Designing a minibinder against the transcriptional repressor MprA

Our target is the transcriptional repressor MprA from Betaproteobacteria, with this sequence: MLLLKKLASPEVITKFQEKYPDADIPALSDFMQIMRSVSDLSESLNKLLDEHHLLQGRWWVLVLLTRQDDLISCPSSLAEDAGVTKATMTGFISGLEKDGYITRIIDPLDRRKYCIQLTEAGIKKVNEVMPIFYKRVGKLMSSINKLQRDEVVEGIRLLANNQHLLKSDK

We start from this binder: MTKEEIVLFLLNRENRRKNIPYLMGEHPDIVSEALIVMLRFSREIGIRPFTEEDRREVYRRAVEKGGGPPEEYLRRLR

Predicted starting complex, target first:
């Protein structure tokens, strides 16, 4: 995610407020701090996964497959569940296949399509990493109490539900 | 949770979908072994959705080496 490393200086904020007296500068600052903090958390996850030779997108594909009946899914469903393009998912699949964590199989419902299934090596890789991931995320989340976690989750959920406000009205 | 309880929990689709990250974090070896049994069985039967009979057989294989359900119990589930 490309985000500013620093907030604007007090001098710049003052000039902006003078030019736009009705602007809610504190709310804009809060939004940018939220975006910056999420980016920092995502980068920390990238570093954790890199210790285990995993890219974040590929890790999520492995996790999604463990949730599936028969450990099988198709590329379009994986792309939708992961919130990425089909082209991006194709790259994740190719990398995971090269590393031996998944294999392509003929879709039993449509022989013109393929599905993706975890291999034993893929299951073992998730088993290696998931306890570490779970423990470190648990430690992070324990740094704030249940009430704080509930407020953060609800606040972010409300913003996401109103994301249409970032789009043009017409 | 016992091994038997974890394996039964994993065989329920809704429980598995919601809880596998937590179960794998708490019981990694049991969950990994059960997933490998599921994978091997899936390939043995030709990669099709599991029926309830298939789930009973996966349970037996995942637990049997440590003491699966009695054969009489398995008959009643048919």
């Amino acid at each position: 995610m490309l985000l500013l490393k620093k907030l604007a200086s007090p001098e710049v904020i003052t000039k902006f407020q003078e030019k736009y007296p009705d602007a809610d500068i504190p709310a804009l600052s809060d939004f940018m701090q939220i975006m910056r903090s999420v980016s920092d958390l995502s980068e920390s996850l990238n570093k954790l996964l890199d210790e285990h030779h995993l890219l974040q997108g590929r890790w999520w594909v492995l996790v999604l497959l463990t949730r599936q009946d028969d450990l099988i899914s198709c590329p379009s469903s994986l792309a939708e569940d992961a919130g990425v393009t089909k082209a991006t998912m194709t790259g994740f699949i190719s990398g995971l296949e090269k590393d031996g964590y998944i294999t392509r199989i003929i879709d039993p419902l449509d022989r013109r399509k393929y599905c993706i299934q975890l291999t034993e090596a893929g299951i073992k890789k998730v088993n290696e990493v998931m306890p570490i991931f779970y423990k470190r995320v648990g430690k992070l989340m324990s740094s704030i109490n249940k009430l704080q976690r509930d407020e953060v989750v609800e606040g972010i959920r409300l913003l996401a539900n109103n994301q249409h406000l970032l789009k043009s009205d017409k | 949770m016992t091994k038997e309880e974890i394996v039964l929990f994993l065989l329920n689709r809704e429980n598995r979908r919601k809880n596998i990250p937590y179960l794998m974090g708490e019981h990694p070896d049991i969950v990994s072994e059960a997933l490998i049994v599921m994978l091997r069985f899936s390939r043995e039967i030709g990669i099709r959705p599991f029926t309830e009979e298939d789930r009973r057989e996966v349970y037996r294989r995942a637990v049997e080496k440590g003491g699966g359900p009695p054969e009489e119990y398995l008959r009643r589930l048919r």

All the structures and binding changes that follow come from a computer model's assessment of each variant's interface, and none is measured.

1. We begin with E26->Q, in the binder's second helix, where the glutamate lies against the target's Y134 and hydrogen-bonds to it. Predicted affinity decreases sharply. The model cannot place this variant with confidence, so we can only infer that the carboxylate offers something here that a neutral amide does not.

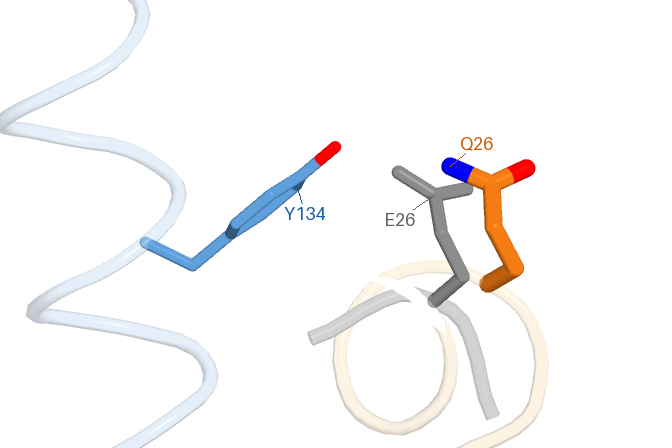
E26->Q is overlaid on the earlier design's pose beside target Y134, with the old side chain gray, the new one orange and the target's residues blue. Here and below, any dashes link polar atoms that lie close in one sampled model; some don't hold up in repeat predictions, and the text doesn't count them.

2. Next is I47->H, at a binder loop position that rests on the target's I72 and I105. This design comes out far ahead in the prediction and becomes the current lead, so H47 carries forward. The histidine keeps the same partners, while binder R43 loses its hydrogen bond to target Q117. A flat ring may fit these isoleucines better, but the contacts do not explain so large a gain.

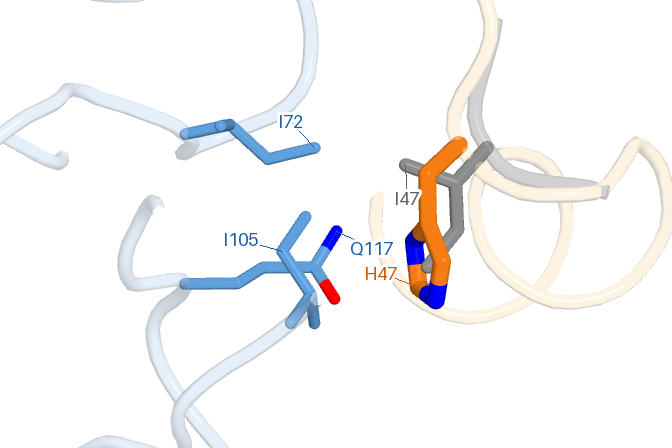
I47->H is shown with target I72, I105 and Q117.

3. Back in the second helix, Y22->F removes the hydroxyl from a ring that leans on the target's Y134. Predicted affinity is essentially unchanged, and we keep the tyrosine. Phenylalanine makes the same contact, which suggests that the hydroxyl adds little.

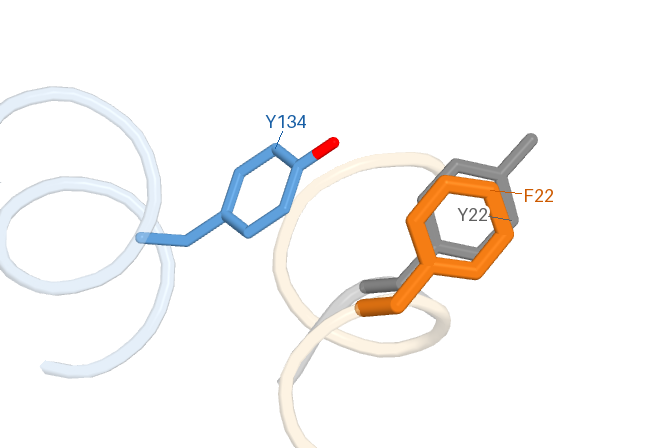
Y22->F appears beside target Y134.

4. F50->Y adds a hydroxyl to a binder loop residue lying against the target's D69 and D70. The design comes out about level with the current lead in the prediction, so F50 stays. Tyrosine covers the same aspartates, apparently gaining nothing from its polar tip.

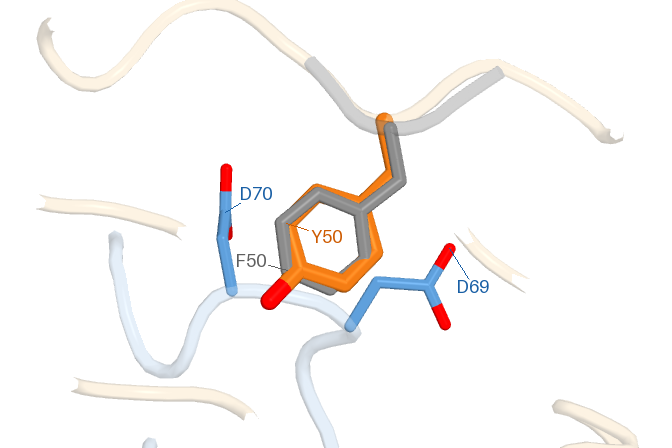
F50->Y is shown with target D69 and D70.

5. R13->D reverses a charge in the second helix, where the arginine only grazes the target's Q68 and D69. The substitution is predicted to weaken binding. It puts a negative charge close to target D69, so repulsion is the likely cause. Even a position with little direct contact can feel a nearby charge.

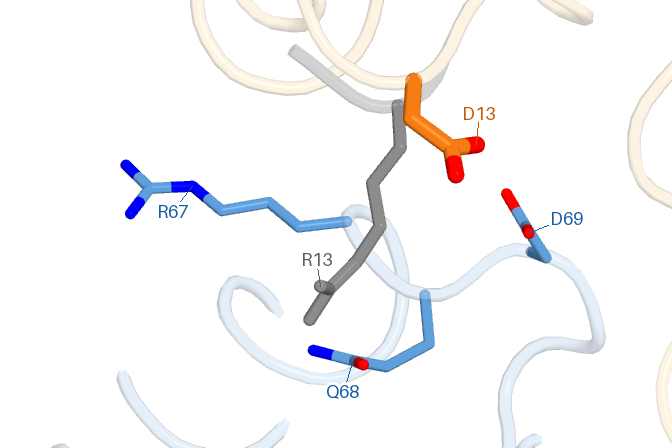
R13->D appears with target R67, Q68 and D69.

6. Now consider M24->S, also in the second helix. The methionine nestles against V126 and M130 on a target helix. Predicted affinity is far lower with serine, and no reliable bound arrangement emerges. A short, polar side chain probably leaves this nonpolar patch uncovered.

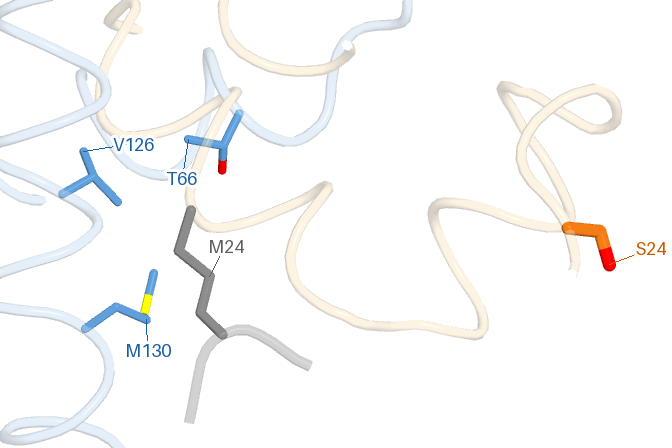
M24->S is overlaid on the earlier design's pose, with target T66, V126 and M130.

7. In the third helix, L39->I changes the branching of a side chain that touches the target's Q117, T119, E120 and I123. This design is predicted to bind worse. Isoleucine keeps target T119 and I123 but trades the others for L71 and L118. Distant contacts shift too, including the loss of binder E26's hydrogen bond to target Y134. Branching nearer the backbone may alter how the whole binder sits.

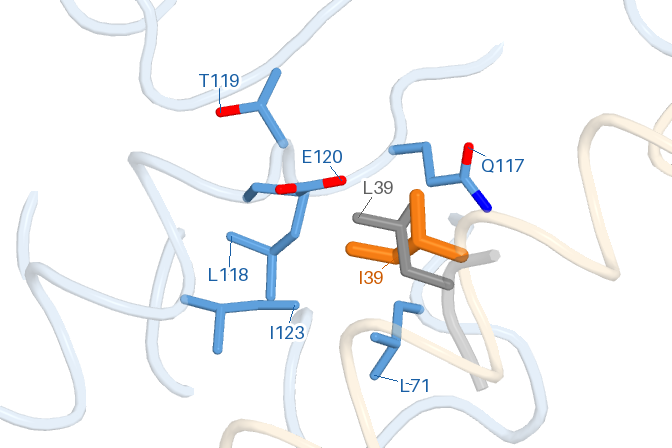
L39->I is shown among target L71, Q117, L118, T119, E120 and I123.

8. One turn away, I36->H replaces a residue resting on the target's E120 and I123. Predicted affinity holds about steady, and I36 stays. Histidine retains those contacts and adds a hydrogen bond to E120. That bond may merely repay the cost of taking polar groups out of water.

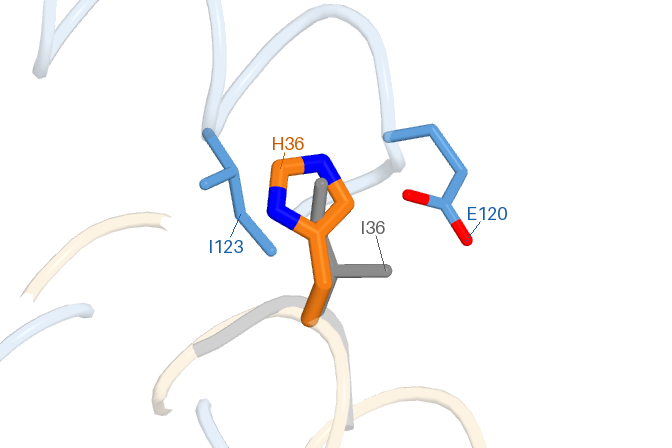
I36->H appears beside target E120 and I123.

9. With P21->R we return to the second helix, where the proline touches the target's M130. The design comes out far behind in the prediction. Arginine still reaches M130, but it brings its positive charge close to target R67, and the two presumably repel each other.

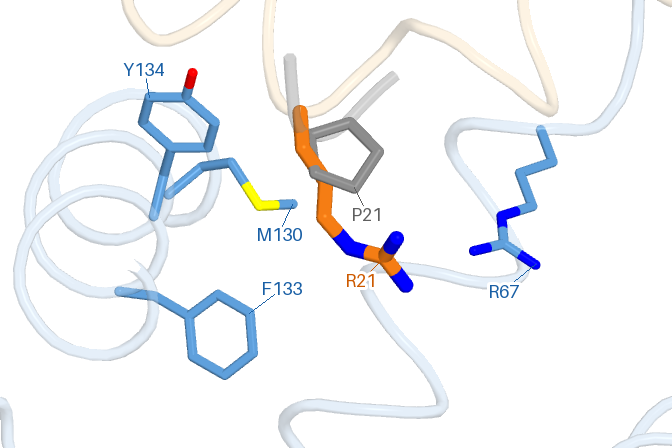
P21->R is shown with target R67, M130, F133 and Y134.

10. F50->L puts an aliphatic side chain in place of the loop's ring against target D69 and D70. The variant is predicted to bind about as well as the current lead, which we keep. Leucine meets the same aspartates, with some reshuffling of contacts elsewhere, so an aromatic ring seems optional here.

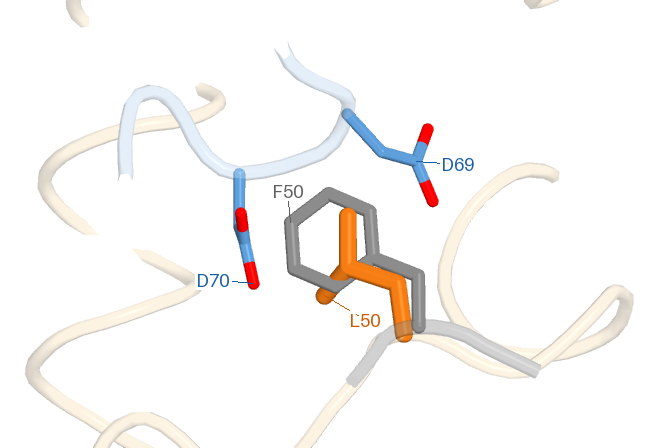
F50->L appears beside target D69 and D70.

11. At the same position, F50->K swaps the phenylalanine on the target's D69 and D70 for a positively charged residue. This is predicted to weaken binding greatly. We might expect a salt bridge, but the binder's placement is too uncertain to read any contacts. Since phenylalanine, tyrosine and leucine fare alike, the position probably needs a bulky, largely nonpolar side chain, despite its acidic neighbours.

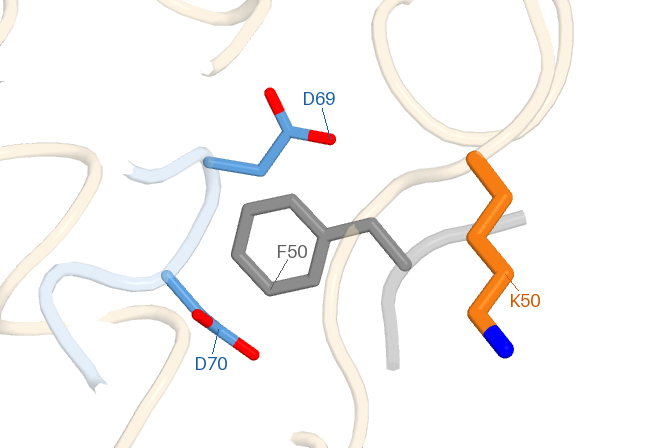
F50->K is overlaid on the earlier design's pose, with target D69 and D70.

12. M24->V places a branched, nonpolar residue where the second helix's methionine meets the target's V126 and M130. Predicted affinity decreases steeply. Valine keeps target M130 but loses V126, touching N127 and P131 instead, and binder S32 gains a hydrogen bond to N127. Taken with the serine result, this suggests that methionine's reach matters and that being hydrophobic is not enough.

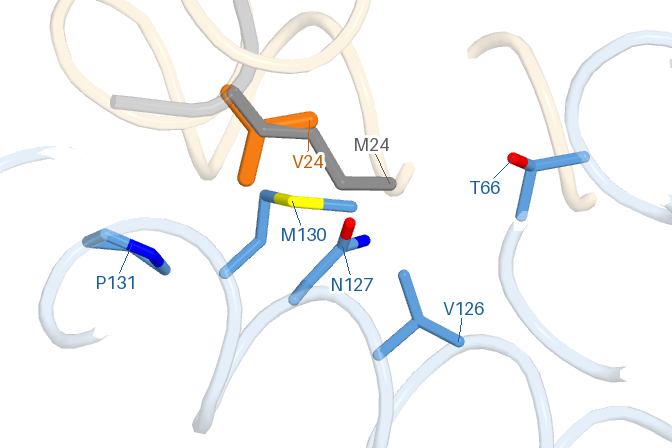
M24->V is shown among target T66, V126, N127, M130 and P131.

13. L39->A shortens the third helix's leucine, which sits against target Q117, T119, E120 and I123. The design is predicted to bind much worse. Alanine only brushes the target's L71, Q117, L118 and I123, and binder E26 again loses its hydrogen bond to target Y134. With isoleucine also falling short, both leucine's volume and its shape appear to count.

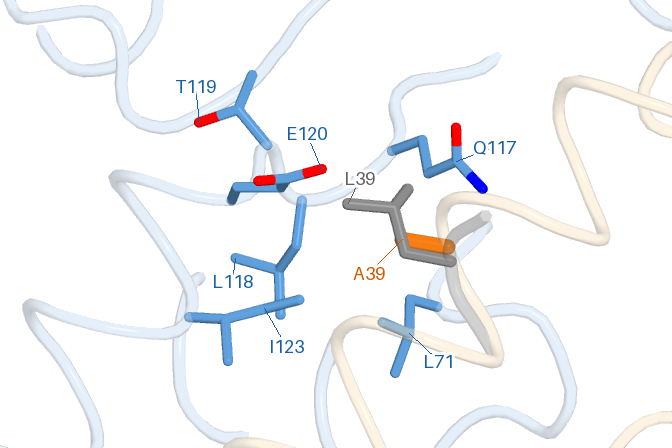
L39->A appears with target L71, Q117, L118, T119, E120 and I123.

14. P21->Y puts an aromatic ring in the second helix, replacing the proline that contacts the target's M130. Predicted affinity increases, and this design, carrying Y21 and H47, becomes the current lead. Tyrosine keeps target M130 and extends to W60, V63 and F133, while binder I20 settles against target T66 and R67. The likely benefit is that the ring covers more hydrophobic surface without the charge that arginine brings.

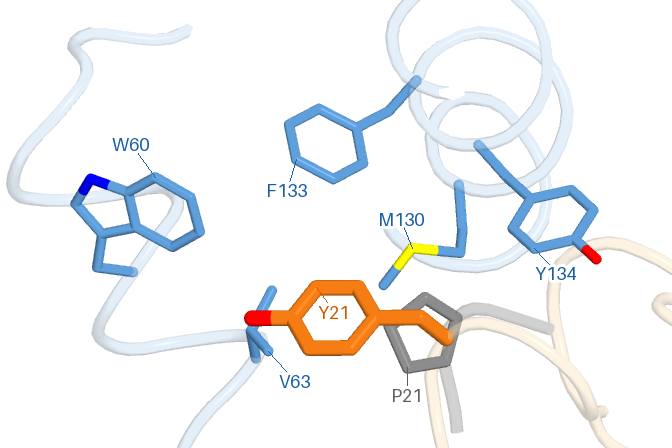
P21->Y is shown among target W60, V63, M130, F133 and Y134.

15. A turn further along, G25->W adds a large ring where glycine makes only faint contact with the target's M130, P131 and Y134. Predicted affinity is much lower than for the current lead. Tryptophan does lie against target P131 and Y134, but binder Y21 loses target W60 and F133, and binder I20 loses target R67. The added bulk seems to lever the helix away from its other partners.

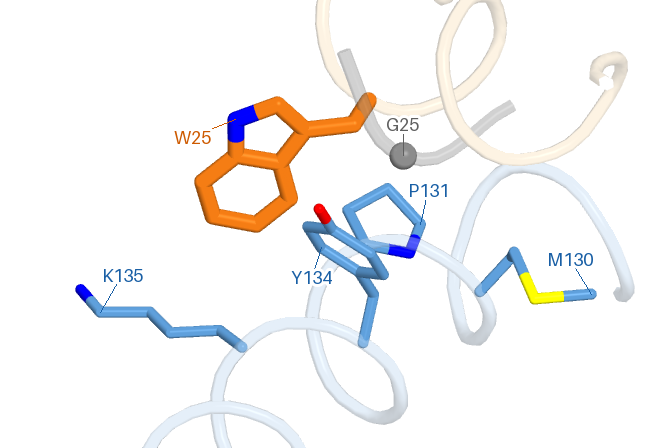
G25->W appears with target M130, P131, Y134 and K135.

16. P28->D changes a proline in the binder's third helix that rests against the target's P131. In the prediction, this design comes out far behind the current lead. Aspartate gives up P131 and only skims target N127. Binder Y21 shifts as well, gaining target Y134 and a hydrogen bond to the backbone of V63 but losing W60 and F133. Proline's compact, rigid ring may help hold the neighbouring helices in position.

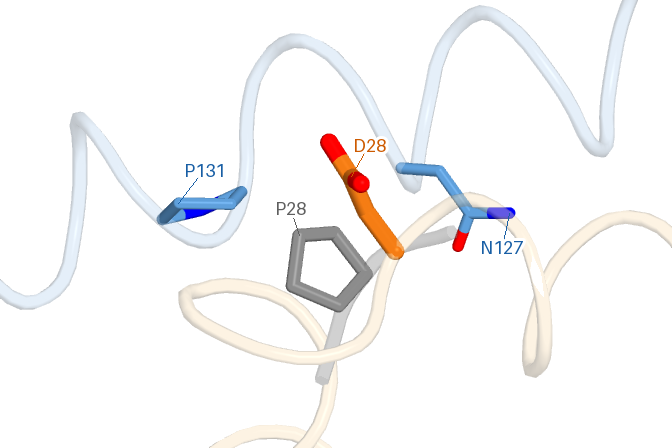
P28->D is shown with target N127 and P131.

The best design overall is design 14, which carries P21->Y/I47->H and is predicted to bind far better than the start. Here is its sequence: MTKEEIVLFLLNRENRRKNIYYLMGEHPDIVSEALIVMLRFSREIGHRPFTEEDRREVYRRAVEKGGGPPEEYLRRLR

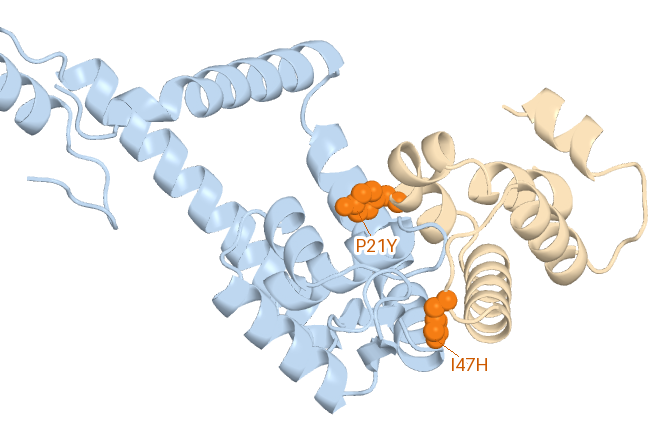
The whole final complex has the target in pale blue and the binder in pale orange, with the side chains that differ from the start as orange spheres.

So what does MprA want from a binder? Along the binder's second helix, the predictions favor tyrosine at 21 to reach the target's W60, V63, M130 and F133, and methionine at 24 to span V126 and M130. They also favor keeping glycine at 25, and glutamate at 26 for its hydrogen bond to target Y134. Either tyrosine or phenylalanine serves at 22.

In the third helix, they favor proline at 28 against target P131 and leucine at 39 against the stretch around T119 and I123, while 36 accepts isoleucine or histidine. In the binder's loop, they favor histidine at 47 on target I72 and I105, and a bulky, uncharged residue at 50.

The predictions disfavor like charges near the target's R67 and D69, lysine at binder position 50, aspartate at 28, shorter or beta-branched side chains at 24 and 39, and a large ring at 25. A new contact is best judged together with what it displaces elsewhere in the modelled interface.